Interviewer: The target is a Tc1-like transposase DDE domain-containing protein from Spiroplasma: MKDITNWEKNKTNNLKYIIAIDPAGVGQTGIIIYNVLQKKIINNITFHFNSEEEAINNIYLILNKFKNQTCSYLNKVIVIIEDYQLHKGLKITNPLSTPKFIGGLKVLCKYLFNLKYVLQSPVVKKNYLYKGNIKMTEHELDAWKHLQYFLTKGVDKNGTNKKQSTQKITN

The starting binder is a nanobody: QLQLVESGGGLVQAGGSMRLSCAASGSVSVVITGWHRQAPGKQRELVAAIPGGALIYDDSVKGRFTISRDNTKNTVYLQMNSLKVEDTAVYYCARFARDRGQWLVYWGQGTQVTVSS

The predicted pose of the binder on its target:
Amino acid sequence: MKDITNWEKNKTNNLKYIIAIDPAGVGQTGIIIYNVLQKKIINNITFHFNSEEEAINNIYLILNKFKNQTCSYLNKVIVIIEDYQLHKGLKITNPLSTPKFIGGLKVLCKYLFNLKYVLQSPVVKKNYLYKGNIKMTEHELDAWKHLQYFLTKGVDKNGTNKKQSTQKITN
Amino acid sequence: QLQLVESGGGLVQAGGSMRLSCAASGSVSVVITGWHRQAPGKQRELVAAIPGGALIYDDSVKGRFTISRDNTKNTVYLQMNSLKVEDTAVYYCARFARDRGQWLVYWGQGTQVTVSS
């Protein structure tokens, strides 16, 4: 059983870029691309997707453009993906599309681009307030909160270990 | 299930041309079709792909290689022109698909392309 990759033990070591994704299979997907050395957001993007297949196609295009622009630094890139969480009492228009999209993202990263990735629970977003000057949609802000959790990671300063474990890597 | 059969590889002089074909049999919902290559001592890397009808290329082959497909034959092609020694690699056809509720990547067996100076 493959639970955790070695990159999680060395989260920021040797990273040059971080791509954070707030996925929606049908709906608005937010993306933040961050340059680790410059400590700078270099892209903030929101897409509307009508299906998980359309979403996968568009993420493929984004990753390919990024690969071409960075000239082979993909082994120094990590993708952060918000994991799926079903909320009680919420009306869900297409409840399987987002888990299907996340499943496709995992395969896309691992097998087509050889990119490291981590899943993060939606609950890690609390306690992050954006005070910057970049105009962002709510979905880009959600991706930004995942980026902030990853960068501060996570070591709780009050002696509490990170409660959200990394997700297991599956097919 | 999906089976991929590649053809068209071999030896060619630098500056020459070659066309690779990848025929698929079986029935799955294919989302992305494309070509990857693996040069000696390197990892397998993207050459060209067709995500959702868009044509994309690695910058090292842009302007020299053309990906196309014939949906009536369930076949994808890679036309390679102005070949360089650096294009020497095993070329793999790939299909990223939904198969019985799961995301899978199907790979061909690989075909050797050798470009001699």
């Amino acid at each position: 059983m493959k639970d955790i990759t070695n990159w999680e033990k060395n989260k920021t070591n040797n990273l040059k870029y971080i791509i954070a994704i707030d996925p929606a299979g049908v709906g608005q997907t937010g993306i933040i691309i961050y340059n680790v050395l410059q400590k700078k957001i270099i892209n903030n993007i929101t897409f509307h997707f009508n299906s998980e297949e359309e979403a996968i196609n568009n993420i493929y295009l984004i990753l390919n453009k990024f690969k071409n622009q960075t000239c082979s630094y993909l082994n120094k890139v990590i993708v952060i993906i918000e994991d799926y969480q079903l909320h009680k009492g919420l009306k869900i228009t297409n409840p399987l599309s987002t888990p299907k999209f996340i499943g496709g993202l995992k395969v896309l990263c691992k097998y087509l681009f050889n990119l490291k990735y981590v899943l993060q629970s939606p609950v890690v977003k609390k306690n992050y307030l954006y005070k910057g000057n970049i105009k962002m949609t709510e979905h880009e802000l959600d991706a930004w909160k995942h980026l902030q959790y990853f960068l501060t990671k996570g070591v709780d300063k009050n002696g509490t270990n990170k409660k959200q474990s990394t997700q297991k890597i599956t097919n | 299930q999906l089976q991929l059969v590649e053809s068209g590889g071999g030896l060619v002089q630098a500056g020459g041309s070659m066309r690779l074909s990848c025929a698929a049999s079986g029935s799955v919902s294919v989302v992305i079709t494309g070509w990857h290559r693996q040069a000696p001592g390197k990892q397998r890397e993207l050459v060209a792909a067709i995500p959702g009808g868009a044509l994309i290329y690695d910058d090292s082959v842009k302007g020299r290689f053309t990906i196309s497909r014939d949906n009536t034959k369930n076949t994808v092609y890679l036309q390679m022109n102005s070949l360089k020694v650096e294009d020497t690699a095993v070329y793999y056809c790939a299909r990223f698909a939904r198969d019985r509720g799961q995301w899978l990547v199907y790979w061909g067996q690989g075909t050797q392309v050798t470009v001699s100076s």

Where do they meet?

Designer: On a mostly helical target surface. The binder's CDR2 lies along target Asn57, Tyr60, Leu61, Asn64, Lys67 and Asn68, while CDR3 covers a hydrophobic patch around target Ile56, Val107, Leu108 and Leu112. Numbering is sequential along each chain. Every structure and change in binding here is computed, not measured.

Interviewer: Binder Ile56 rests against target Tyr60 and Asn64, Tyr57's backbone hydrogen-bonds to target Asn68, and Arg98 forms a salt bridge with target Glu52, near Lys100. Does Ile56→Leu + Tyr57→Arg + Arg98→Asn make a better or worse binder?

Designer: A worse one, by prediction. Arg57 keeps the backbone bond, but Leu56 and Asn98 only graze the target. Losing packing and the salt bridge may both matter, though no single substitution can be blamed.

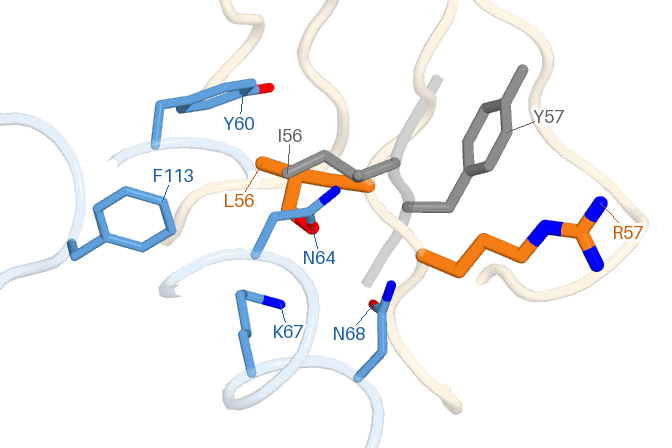
Tyr57→Arg and Ile56→Leu near target Tyr60, Asn64, Lys67 and Asn68, with the old binder overlaid on the new pose, old side chains gray, new ones orange and target residues blue. Only one of the repeated predictions is pictured each time, with dashes for its possible hydrogen bonds; only those that persist from model to model count as bonds in the text.

Interviewer: Binder Gly52 hydrogen-bonds through its backbone to target Asn57. Would Gly52→Ser help or hurt?

Designer: It is predicted to hurt. Serine keeps that bond and leans against Asn57, but binder Tyr57 and Asp59 lose contacts with target Asn68. Glycine's flexibility may help seat the loop.

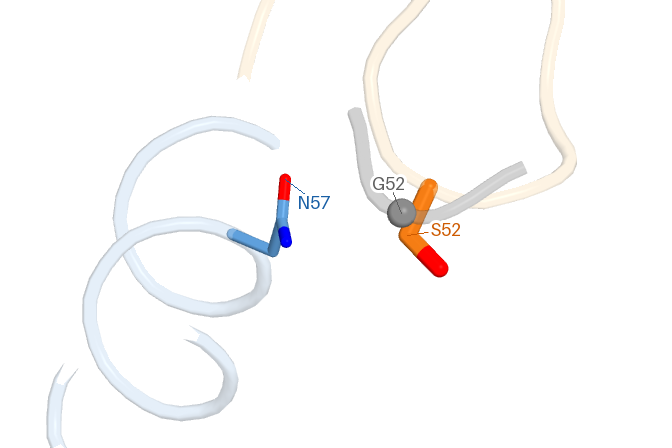
Gly52→Ser beside target Asn57.

Interviewer: Binder Val105 touches target Leu112. Will the target be bound less tightly after Val105→Tyr?

Designer: Yes, less tightly in the prediction. Tyrosine reaches target Tyr111 as well as Leu112, but binder Trp107 leaves Leu112, and contacts with target Asn68 are lost. The larger ring may shift the binder.

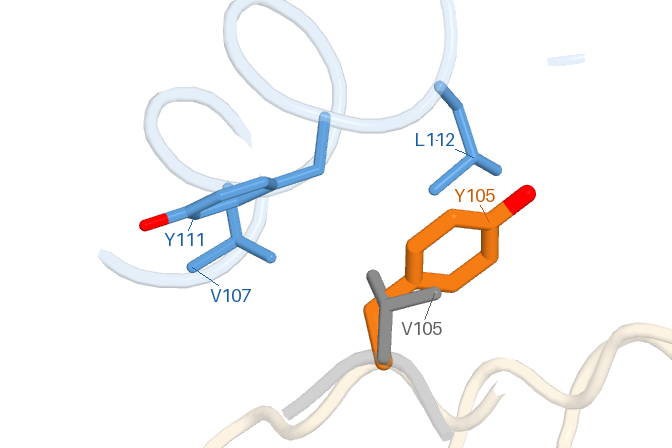
Val105→Tyr beside target Val107, Tyr111 and Leu112.

Interviewer: Binder Trp103 covers target Ile56, Gly103, Gly104 and Val107 and hydrogen-bonds to the backbone of target Lys100. After Trp103→Thr, how well does this design bind?

Designer: Far less well, the prediction suggests, with no reliable placement on the target. Glycines leave a flat stretch on a helix where a ring can lie, and threonine is probably too small to cover it.

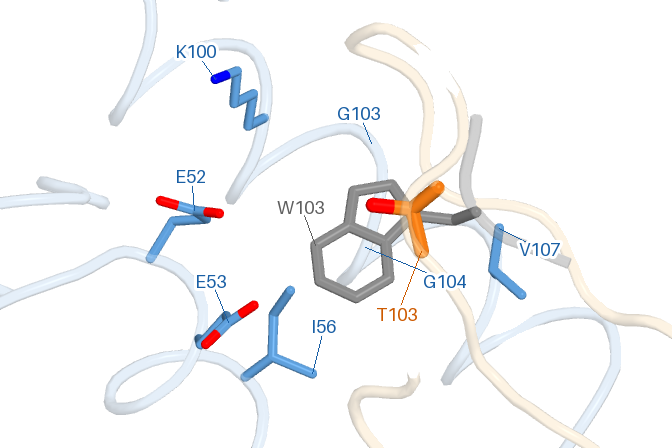
Trp103→Thr near target Ile56, Lys100, Gly103, Gly104 and Val107.

Interviewer: Binder Ile32 touches target Tyr60, Arg98 pairs with target Glu52, and Trp103 covers those glycines. Does Ile32→Phe + Arg98→Trp + Trp103→Gln give the target a stronger partner than the running best?

Designer: No, a far weaker one is predicted, and its position is too uncertain to read contacts. Losing the ring at 103 fits the threonine result, but the other substitutions could contribute.

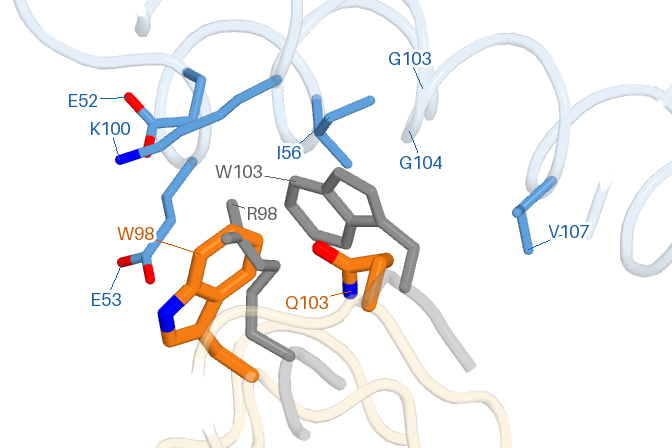
Trp103→Gln and Arg98→Trp, overlaid on the earlier design's pose, near target Glu52, Ile56, Lys100 and Gly104.

Interviewer: Binder Tyr57 holds target Asn68 through its backbone. What is the expected outcome of Tyr57→Phe?

Designer: Probably diminished binding. Phe57 has no lasting contact with the target. Only a hydroxyl is removed, and the contacts don't explain why that disturbs a backbone bond.

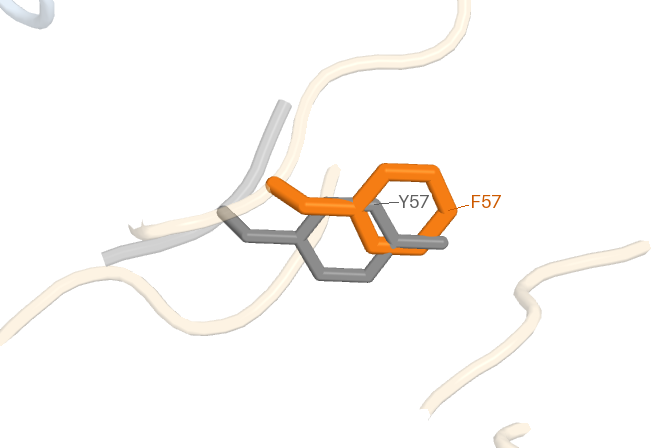
Tyr57→Phe, with no target residue near enough to show.

Interviewer: At that same Asn68 contact, does Tyr57→Gly make a better or worse binder?

Designer: A worse binder, as modelled. Gly57 only brushes Asn68, binder Asp58 loses its salt bridge to target Lys67, and binder Ile56 leaves target Tyr60. The tyrosine may brace this whole segment.

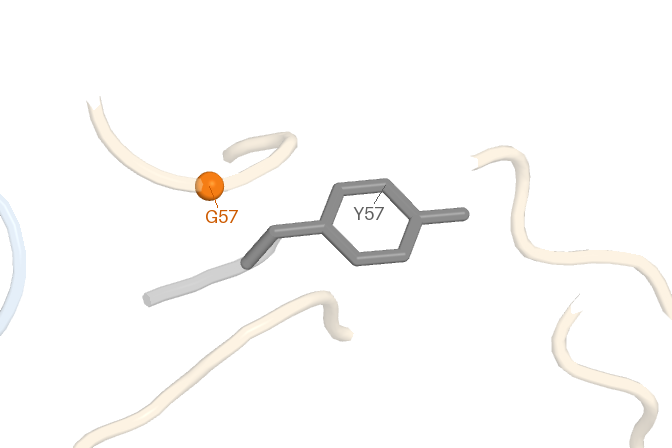
Tyr57→Gly, with no target residue in drawing range.

Interviewer: Binder Ala49 touches target Tyr60, Pro51 nestles against target Asn57, Tyr60 and Leu61, and Gly52 bonds to that asparagine. Would Ala49→Val + Pro51→Tyr + Gly52→Tyr help or hurt?

Designer: It is predicted to hurt badly, and no dependable complex emerges. Enlarging three small residues so close to the helix probably crowds it.

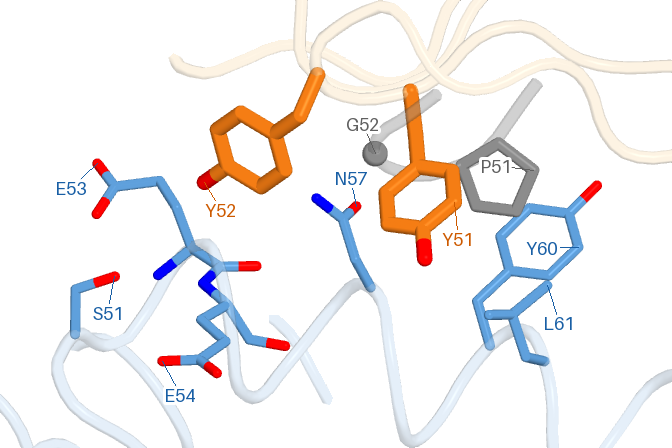
Pro51→Tyr and Gly52→Tyr near target Glu53, Asn57, Tyr60 and Leu61.

Interviewer: Binder Pro51 and Ile56 both touch target Tyr60, and Asp58 pairs with target Lys67. Will the target be bound less tightly after Pro51→Ser + Ile56→Asp + Asp58→Leu?

Designer: Yes, much less tightly by prediction, with no clear binding arrangement. Giving up nonpolar packing and a salt bridge together is a plausible cause.

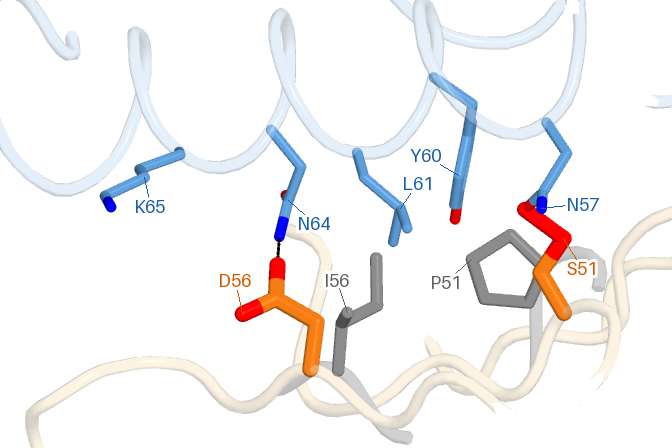
Pro51→Ser and Ile56→Asp near target Asn57, Tyr60, Leu61 and Asn64.

Interviewer: Binder Pro51 sits against target Leu61, which Ala54 just skims, and Trp103 covers the target glycines. After Pro51→Ile + Ala54→Val + Trp103→Glu, how well does the design bind?

Designer: Far less well is the expectation, and its placement is unresolved. A carboxylate should suit the hydrophobic patch poorly, though this design doesn't isolate that effect.

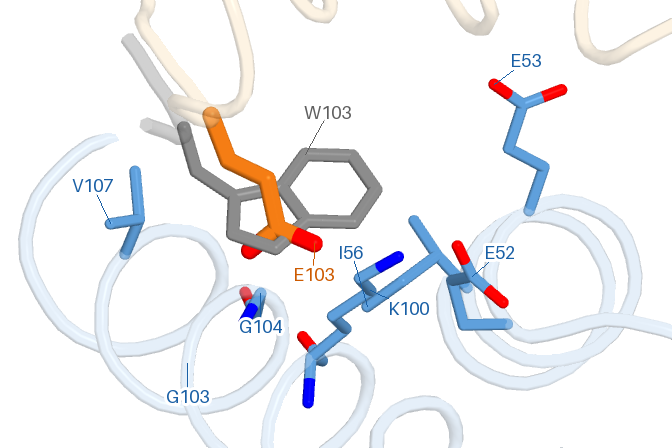
Trp103→Glu, overlaid on the earlier design's pose, near target Glu52, Ile56, Lys100 and Val107.

Interviewer: Back at binder Tyr57 and its backbone bond to target Asn68, does Tyr57→Gln give a stronger partner?

Designer: No, a weaker one, as computed. Gln57 scarcely reaches Asn68. Neither a plain ring nor a flexible polar group replaces tyrosine, which may position the backbone.

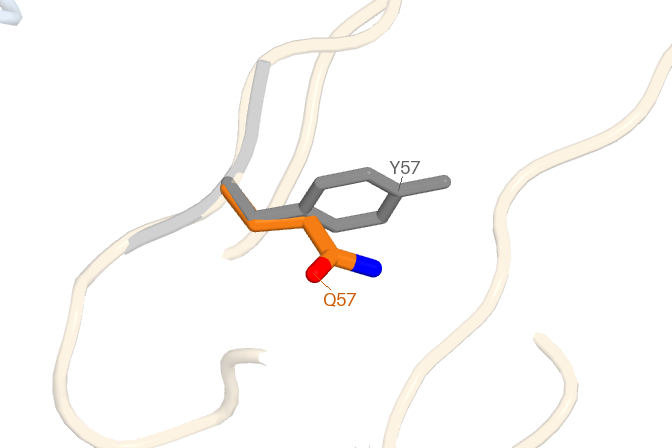
Tyr57→Gln, with no target residue close enough to appear.

Interviewer: Binder Pro51 contacts target Asn57, Tyr60 and Leu61. What is the expected outcome of Pro51→Leu alone?

Designer: Probably diminished binding, so the starting design remains the running best. Leucine touches the same residues, but binder Ala49 leaves target Tyr60 and Tyr57 loses its bond to target Asn68. Proline's compact, rigid shape may keep its neighbours in place.

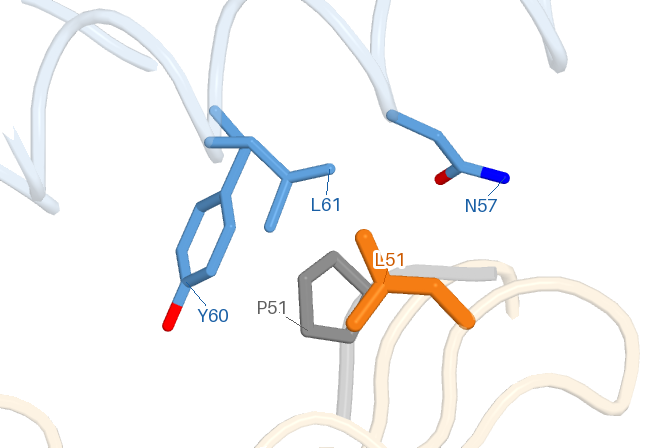
Pro51→Leu beside target Asn57, Tyr60 and Leu61.

Interviewer: Binder Ile56 lies against target Tyr60 and Asn64. Does Ile56→Ser make a better or worse binder?

Designer: A better binder, by prediction, and it becomes the running best. Ser56 hydrogen-bonds to target Asn64, as does binder Tyr57's backbone, and binder Ala54 settles against target Leu61. A small, neutral polar side chain probably lets the loop approach and pair with the amide. Leucine and aspartate appear here only alongside other substitutions, so they offer no clean comparison.

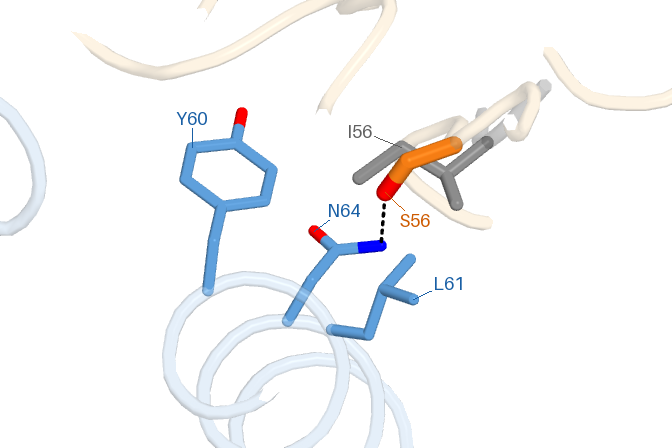
Ile56→Ser beside target Tyr60, Leu61 and Asn64.

Interviewer: Binder Val28 and Gln102 make no persistent contact, while Trp103 covers the glycine patch. With Ser56 kept, would Val28→Ala + Gln102→Arg + Trp103→Tyr help or hurt?

Designer: It is predicted to help, and all three join the running best. Tyr103 lies against target Ile56, Lys100 and Gly104, without tryptophan's hydrogen bond. Ala28 and Arg102 make no persistent contact either. A smaller aromatic ring seems sufficient, but the gain can't be assigned to one substitution.

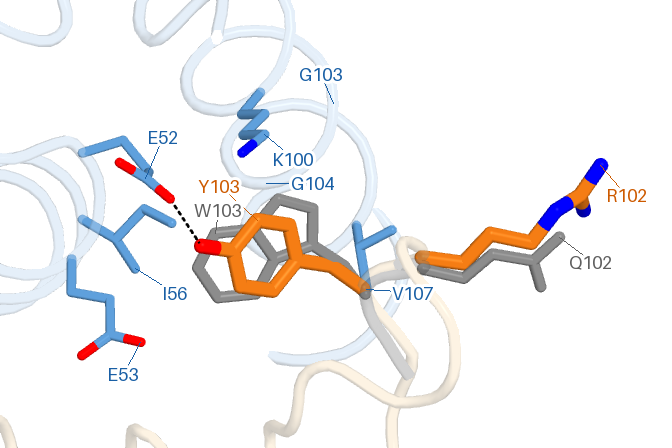
Trp103→Tyr and Gln102→Arg with target Ile56, Lys100, Gly104 and Val107.

Interviewer: Binder Ala54 now rests on target Leu61. Will the target be bound less tightly after Ala54→Ser?

Designer: No, about equally tightly in the prediction, so alanine stays. Serine keeps the Leu61 contact, and its hydroxyl appears to add little.

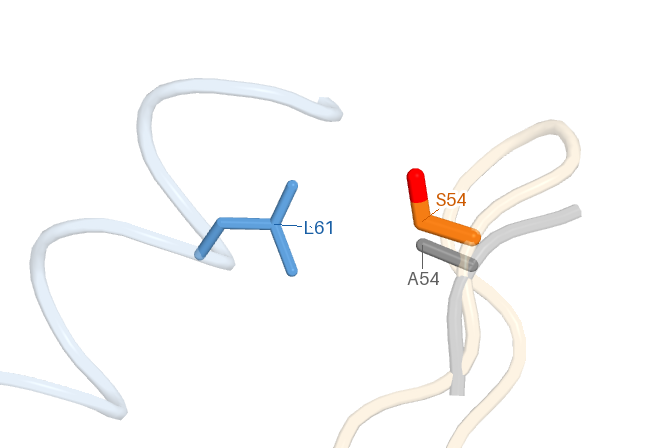
Ala54→Ser beside target Leu61.

Interviewer: Which design is best overall?

Designer: The one carrying Val28→Ala + Ile56→Ser + Gln102→Arg + Trp103→Tyr. It is predicted to bind far better than the start, with a confidently modelled interface.

Its sequence is: QLQLVESGGGLVQAGGSMRLSCAASGSASVVITGWHRQAPGKQRELVAAIPGGALSYDDSVKGRFTISRDNTKNTVYLQMNSLKVEDTAVYYCARFARDRGRYLVYWGQGTQVTVSS

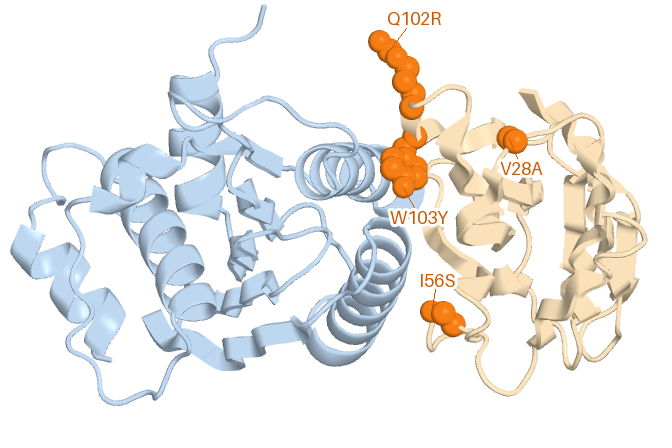
The whole final complex, with the target pale blue, the binder pale orange and side chains that differ from the start as orange spheres.

Interviewer: What does this target want from a binder?

Designer: The predictions favor a compact CDR2 against the helix: Pro51 on target Asn57, Tyr60 and Leu61, glycine at 52, alanine or serine at 54, and Ser56 bonding to target Asn64. They favor tyrosine at binder 57, although its backbone makes the bonds to target Asn64 and Asn68. In CDR3 they favor an aromatic ring at 103 over target Ile56 and Gly104, and valine over tyrosine at 105.

The best design also keeps binder Phe96 on the hydrophobic patch, binder Ile32, Leu46 and Ala49 around target Tyr60, and salt bridges from Asp58 to target Lys67 and Arg98 to target Glu52, though none of these is tested alone. The predictions argue against crowding CDR2, replacing binder Tyr57 or removing the ring at 103. They also favor preserving the bonds to target Asn68, since several poorer designs gain a nearby contact while losing one there.